Client: What is the starting design, and how does it sit on the target?

Consultant: It is a 70-residue minibinder against a protein adenylyltransferase from Actinomycetes. Every structure and outcome here is a computed prediction, not an assay measurement.

Client: The target sequence is: MTSTEFVDPYLDPETGLLRNKVGARTKAALDEAEGDLSFARSVQLMDRPVKPTSDLAELRAIHRHLFQDVYDWAGELRTVDIRKNVEGAQFFLPVSMIGRAAGYAEGELRADHELRQMSREQFIDRLAYHYDQFNYVHPFREGNGRTQRVFWNRVARAAGWRLDWREVHGATNDQASRAASEQRDFGPLREMFDQIVSEATPISERDVSRRTGERTRLSSPASAAAAMSQPPSGASSAPPHGLPPHD

The starting binder is: EDDDDDDDDERRFFDFDIDDYSDEYIEERLELLMKLVDKYAGRDTPGSKGAPDIILEILLEFYRKYKKKK

Structure prediction before any mutation:
């Protein structure tokens, strides 16, 4: 027999399942409760967004919020190596490298100005690159996909884009992600994102528009019109765009 | 040893459109939360500890915020 084997501290030895707060003893029960509770918590993020720091701290805060009812380790970095449960999958980043690799990925995203002020084509190309980087880090024992999708939705929204993940099948995401990580072929990821990216609808402000009150008293409609005349704004022309060379 | 992360095979979360506070998307979220409350109401199912109370509290908070008079 070989020497001491690692015991996965996340697993309940009686059930073979992740230790959980819901008392689930079958995978079906755990998957159901985990999905339902994390969905309910995701609705709260509309009102209670985490701080948008574009880094591991944001990912941890999202994960903690989504999974606080299911796992005692919600928001905590994994302490074991993991991989997808499909034949031939390679391991994600080794645990010992999480901090350094996350720091590198965060720096790269920041150097890309968090994907702001890009054409749609450039946004898709750069999103595919950064998505692969962060996905390889895979910092949690479970729940990485949902956590990352919330994160990328927030980054995209801040950059003026919407990601509609409803069009993505799991096998498509898995195959595209592996093509990038294992073969450095970003074509499938770019195709996947091309199917789901659209311009974001502006989040409506409360009706604090500055119409009226400000110029009212005895003002005439002409005075109000004059005070309201401002140059059109917000139009930015897309610069010429080409794929950057890979380094 | 367990080296698996199956999260990407579950599609529950990608139905959420976080860039839209329109009445339509608010009503959809409310309807989904109400269905979850019904799902756990009266349910004596092992493996759902805490879910009934947690989901109900989230629904009520959401309802007060978005169904209060505007």
């Amino acid at each position: 027999m070989t020497s001491t084997e690692f015991v996965d501290p996340y697993l309940d030895p009686e059930t073979g399942l992740l230790r959980n707060k819901v008392g689930a003893r079958t995978k079906a029960a755990l998957d159901e409760a985990e999905g339902d509770l994390s969905f309910a918590r995701s609705v709260q993020l509309m009102d209670r967004p985490v701080k948008p720091t574009s880094d591991l701290a944001e990912l941890r805060a999202i994960h903690r919020h989504l999974f606080q009812d299911v796992y005692d380790w919600a928001g905590e970095l994994r302490t074991v190596d993991i991989r997808k449960n499909v034949e031939g999958a390679q391991f994600f980043l080794p645990v010992s490298m999480i901090g350094r690799a996350a720091g590198y990925a965060e720096g790269e995203l920041r150097a890309d100005h968090e994907l702001r002020q890009m054409s749609r084509e450039q946004f898709i190309d750069r999103l595919a690159y950064h998505y692969d980087q962060f996905n390889y880090v895979h910092p949690f024992r479970e729940g990485n996909g949902r956590t990352q999708r919330v994160f990328w939705n927030r980054v995209a929204r801040a950059a003026g884009w919407r990601l509609d993940w409803r069009e993505v099948h799991g096998a498509t995401n898995d195959q595209a992600s592996r093509a990038a990580s294992e073969q450095r072929d970003f074509g499938p990821l770019r195709e996947m994102f091309d199917q789901i990216v659209s311009e974001a609808t502006p989040i409506s402000e409360r009706d604090v528009s500055r119409r009226t009150g400000e110029r009212t008293r005895l003002s005439s409609p002409a005075s109000a019109a004059a005070a309201m005349s401002q140059p059109p704004s917000g139009a930015s022309s897309a610069p010429p765009h080409g794929l950057p060379p890979h380094d | 040893e367990d080296d698996d992360d199956d999260d990407d095979d579950e599609r529950r979360f990608f139905d959420f459109d976080i860039d839209d506070y329109s009445d339509e998307y608010i009503e959809e979220r409310l309807e989904l939360l109400m269905k979850l409350v019904d799902k756990y109401a009266g349910r004596d199912t092992p493996g759902s500890k805490g879910a009934p109370d947690i989901i109900l509290e989230i629904l009520l908070e959401f309802y007060r915020k978005y169904k209060k008079k505007k």

Consultant: Two binder helices lie against the target helix carrying Asp36, Leu37, Phe39, Ala40 and Val43. The binder's acidic N-terminal loop reaches toward target Arg157, Arg162 and Trp165. This design is our first reference.

Client: How does the first trial, binder edits Tyr40Phe/Lys49Tyr/Lys65Leu, fare?

Consultant: It ranks far lower, with no reliable pose. In the reference, binder Tyr40 hydrogen-bonds to target Asp36, Lys49 touches target Val22, and Lys65 pairs with target Asp47. Losing the hydroxyl and the charge pair may hurt, but the edits cannot be separated.

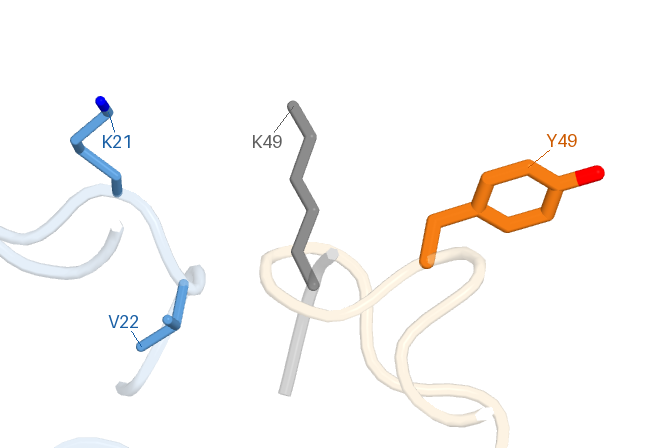
Lys49Tyr laid onto the earlier pose near target Lys21 and Val22, with the old side chain gray, the new one orange and target residues blue. Each close-up shows one of several predicted models, with close polar atoms joined by dashes; the description keeps to bonds found in a majority of the models.

Client: What about Asp8Leu/Arg29Leu?

Consultant: The calculation disfavors it. Binder position 8 no longer holds a like charge near target Asp174, but leucine finds no lasting contact. As the pose shifts, position 29 moves from target Val43 to Met46. Removing a possible repulsion is not enough here.

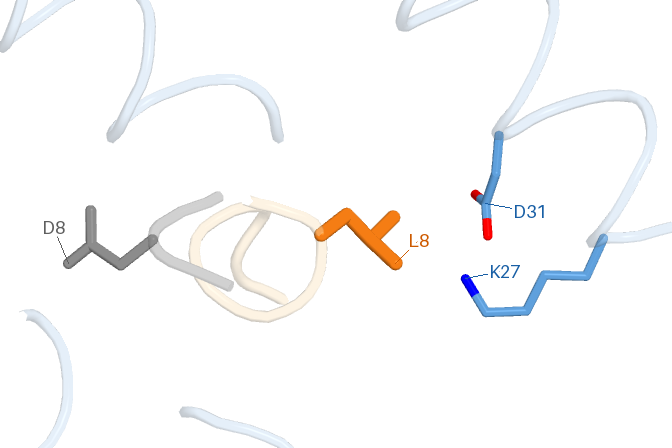
Asp8Leu near target Lys27 and Asp31, with the old binder laid onto the new pose.

Client: And Phe14Trp/Arg29His/Ile55His?

Consultant: This comes out far behind, and its placement is uncertain. Binder Phe14 originally rests on target Trp165 and Arg166, Arg29 on Val43, and Ile55 on Leu37. Polar histidine may suit those last two hydrophobic partners poorly.

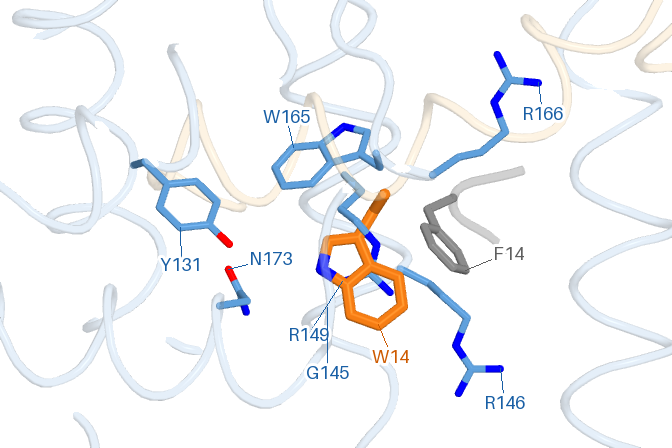
Phe14Trp laid onto the earlier pose near target Arg149, Trp165 and Arg166.

Client: What does Arg12Leu/Phe62Val do?

Consultant: It ranks about level with the reference. Binder position 12 trades its salt bridge with target Asp36 for packing on Arg146, while the smaller Val62 still reaches target Val43. The shifted pose loses binder Asp19's bridge to target Arg157 but pairs binder Asp20 with target Arg206, perhaps compensating. The reference stays.

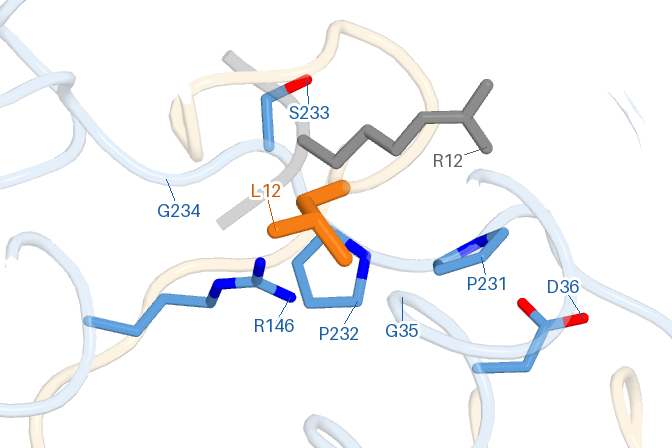
Arg12Leu with target Gly35, Asp36 and Arg146.

Client: How about Phe14Glu/Lys70Tyr?

Consultant: The prediction is essentially unchanged, so neither edit is kept. Binder Glu14 retains target Arg166 but loses Trp165, and position 70 has no stable contact either way. In the shifted pose, binder Phe13 settles on target Trp165, Val168 and Gly170, possibly standing in for the missing ring.

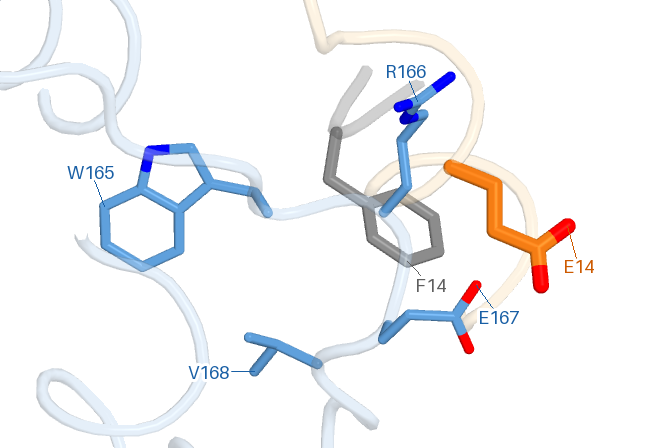
Phe14Glu with target Trp165, Arg166 and Val168.

Client: Next, Leu36Arg/Glu61Val?

Consultant: It scores far below the reference, with no dependable pose. Binder Leu36 normally packs on target Asp36 and Phe39, where a charged side chain may fit badly. Valine also cannot reproduce binder Glu61's hydrogen bond to target Gln44 or its salt bridge with Arg48.

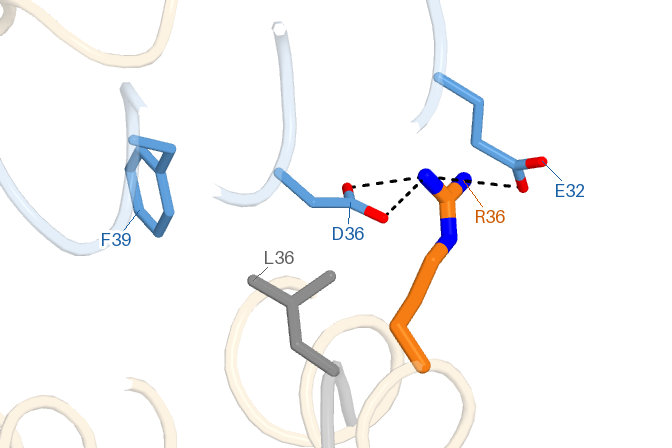
Leu36Arg with target Glu32, Asp36 and Phe39.

Client: Where does Ile26Val/Gly47Asn/Phe62Tyr land?

Consultant: It ranks lower. Binder Asn47 packs on target Ala24 and Ala29 and hydrogen-bonds to the Arg25 backbone, where glycine only grazes the surface. Binder Tyr62 keeps target Val43, but the pose shifts, binder Arg29 leaves Val43, and position 26 loses its faint touch on target Met46. Added contacts do not guarantee a better prediction.

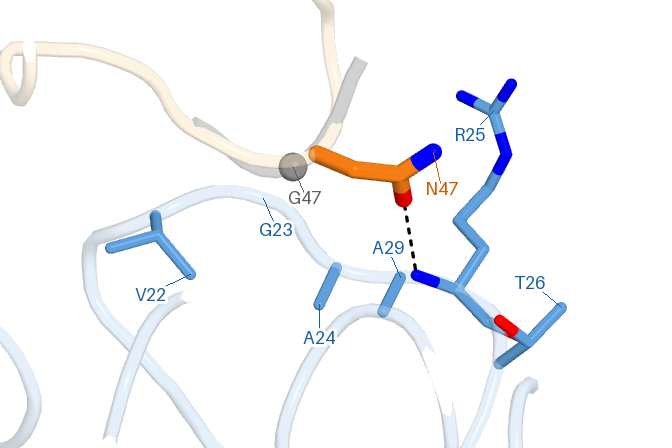
Gly47Asn with target Ala24, Arg25 and Ala29.

Client: And Phe14Pro/Leu33Tyr/Glu61Asp?

Consultant: The modelled interface deteriorates sharply, leaving no trustworthy pose. Proline removes the binder's ring from target Trp165 and constrains the loop. Tyrosine may crowd binder Leu33's seat on target Ala40 and Val43, and the shorter aspartate may not reach target Gln44 and Arg48.

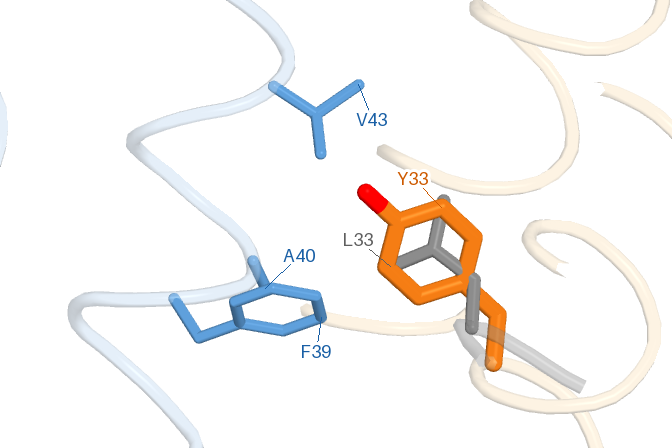
Leu33Tyr with target Phe39, Ala40 and Val43.

Client: What of Asp8Glu/Leu33Tyr/Lys65Phe?

Consultant: It is strongly disfavored and cannot be placed with confidence. Binder position 8 keeps the charge that sits near target Asp174, while phenylalanine cannot form Lys65's bridge to target Asp47. Leu33Tyr recurs, which casts suspicion on bulk against target Ala40 and Val43 without isolating it.

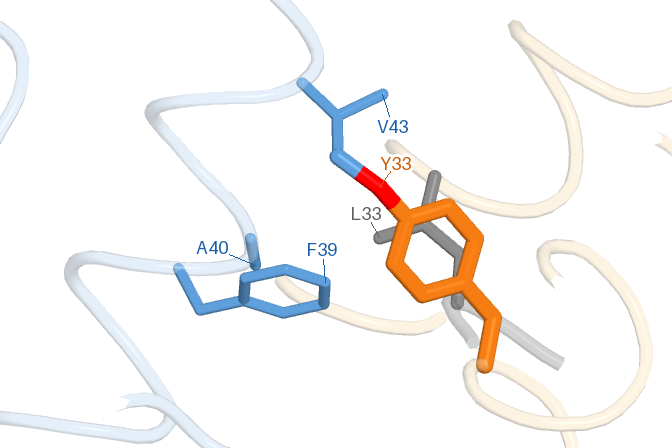
Leu33Tyr beside target Phe39, Ala40 and Val43.

Client: How does Ile18Pro/Asp19Leu fare?

Consultant: It comes out ahead and becomes the reference. Binder Ile18 only brushes target Val150 and Asn153, whereas Pro18 packs on Arg157. Binder Leu19 gives up salt bridges with target Arg157 and Arg162, keeps the backbone hydrogen bond to Arg157, and packs on it and Ile203. The pose shifts, bringing binder Phe13 onto target Trp165 and Val168. Nonpolar packing along arginine's long side chain may outweigh the lost charge pairs.

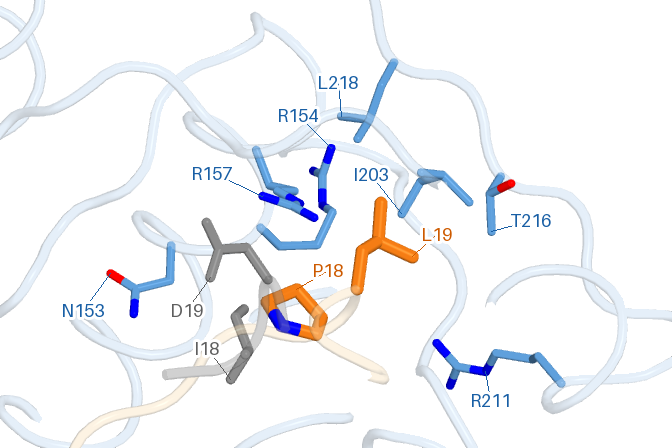
Ile18Pro and Asp19Leu with target Asn153, Arg157, Ile203 and Arg211.

Client: From there, Asp15Trp/Leu36His?

Consultant: It ranks far lower. Binder Asp15 bridges target Arg162 and Arg166 in this reference. Tryptophan drops both and lands on target Trp165, which binder Phe13 leaves. Binder His36 hydrogen-bonds to target Asp36 but loses Phe39. Both edits plausibly discard chemistry suited to their surroundings.

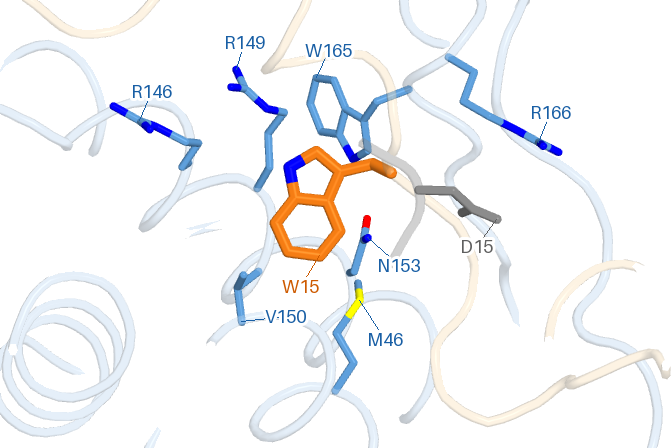
Asp15Trp with target Arg149, Trp165 and Arg166.

Client: And Tyr25Glu/Lys49Leu/Ile58Leu?

Consultant: The prediction puts it far behind. Binder position 25 swaps packing on target Met46 for a salt bridge with Arg162, and position 49 loses its backbone hydrogen bond to target Val22. Binder Leu58 keeps target Ala40, Arg41 and Gln44. The shifted pose also breaks binder Asp15's bridge to target Arg166, so the damage may be spread out.

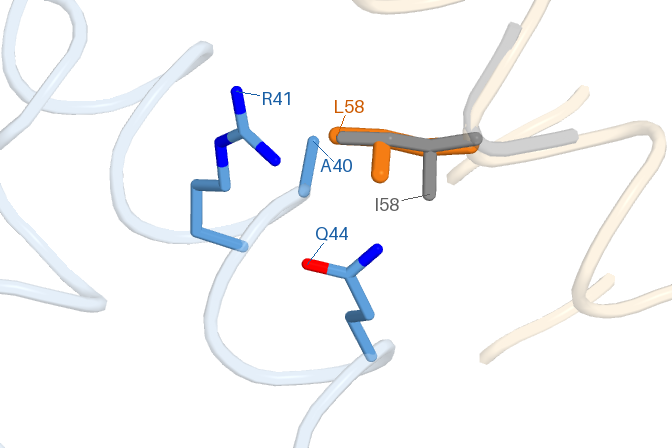
Ile58Leu with target Ala40, Arg41 and Gln44.

Client: What does Ile26Gln/Gly47Val give?

Consultant: It scores far below the reference. Both binder positions go from grazing to packing, Gln26 on target Met46 and Val47 on target Val22, Ala24 and Ala33. Those contacts do not explain the drop, but the accompanying pose shift takes binder Phe13 off target Trp165 and Val168, which may matter.

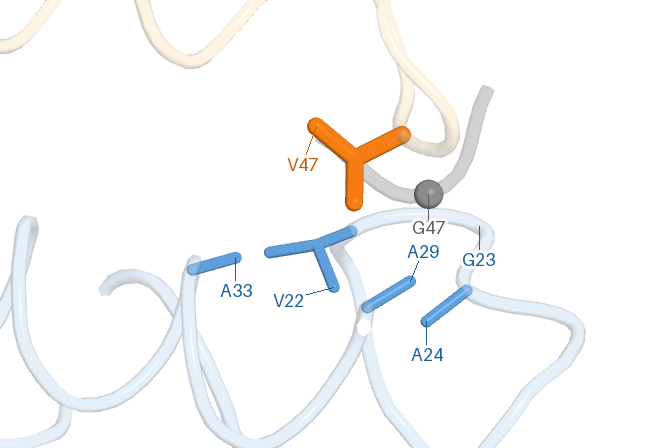
Gly47Val with target Val22, Ala24 and Ala33.

Client: And Leu36Met/Gly47Val/Glu57Asp?

Consultant: The calculation favors it, making it the reference. Flexible, nonpolar binder Met36 keeps target Asp36 and Phe39, and Asp57, like the glutamate, has no steady partner. Binder Val47 packs on target Val22 and Ala24, and takes over backbone bonding to Val22 from binder Ser48 and Lys49. Binder Leu33 gains target Phe39, and Ile55 gains Asp36 and Ala40. Gly47Val appears in the previous trial too, so its effect seems to depend on the accompanying edits.

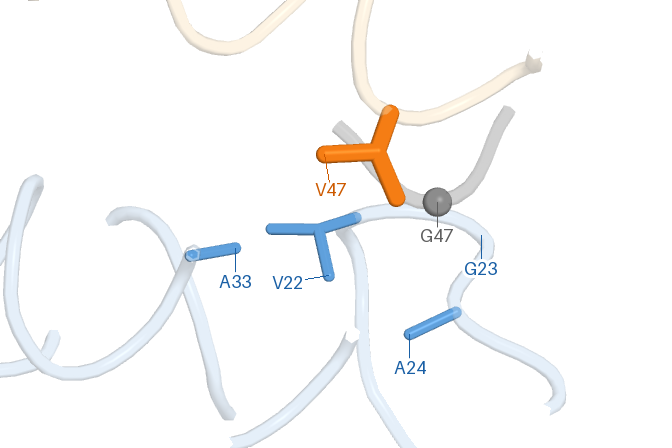
Gly47Val with target Val22, Gly23 and Ala24.

Client: What about Tyr21Lys/Lys39Arg?

Consultant: It ranks about the same and is not kept. Binder Lys21 retains target Met46, bonds to its backbone and pairs with Asp47, but gives up tyrosine's contacts with Asp207, Arg210 and Arg211. Binder Arg39 preserves the bridges to target Glu32 and Asp36, suggesting either positive side chain serves.

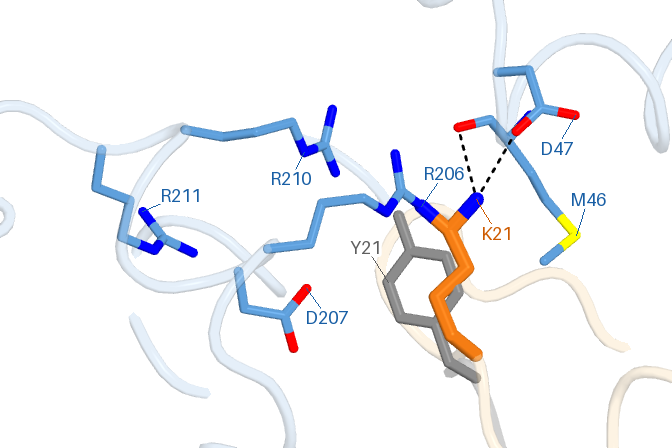
Tyr21Lys with target Met46, Asp47, Asp207 and Arg211.

Client: Which design is best overall?

Consultant: The one carrying Ile18Pro/Asp19Leu/Leu36Met/Gly47Val/Glu57Asp, which ranks above the start and has a confidently predicted interface: EDDDDDDDDERRFFDFDPLDYSDEYIEERLELLMKMVDKYAGRDTPVSKGAPDIILDILLEFYRKYKKKK

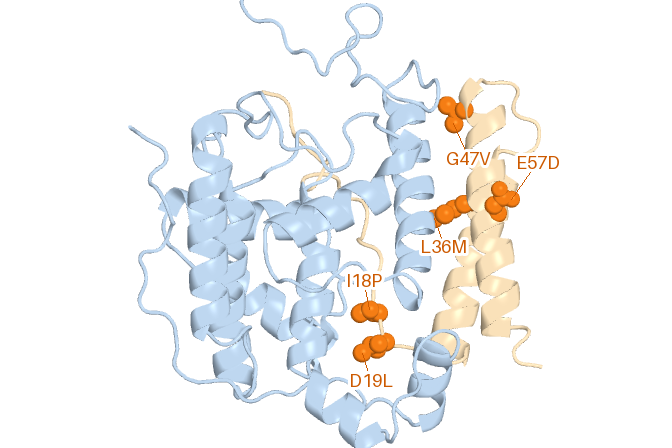
The final complex, with the target pale blue, the binder pale orange and side chains changed from the start as orange spheres.

Client: So what does this target want from a binder?

Consultant: The predictions favor a nonpolar helical face, with binder Leu32, Leu33, Met36, Ile55 and Ile58 covering the target helix around Leu37, Phe39, Ala40 and Val43. Complementary polar groups border it: a positive residue at binder 39 for target Glu32 and Asp36, Tyr40 for Asp36, Glu61 for Arg48, and Lys65 for Asp47.

In the binder loop, they favor Phe13 against target Trp165 and Val168, an acid at 15 for target Arg162 and Arg166, and Pro18 with Leu19 along target Arg157. Binder Val47 can cover target Val22 and Ala24, depending on context.

They argue against tyrosine at binder 33, arginine or histidine at 36, removing the charges at 15 or 65, and shortening Glu61. Every trial combines edits, so these are inferred preferences rather than isolated effects.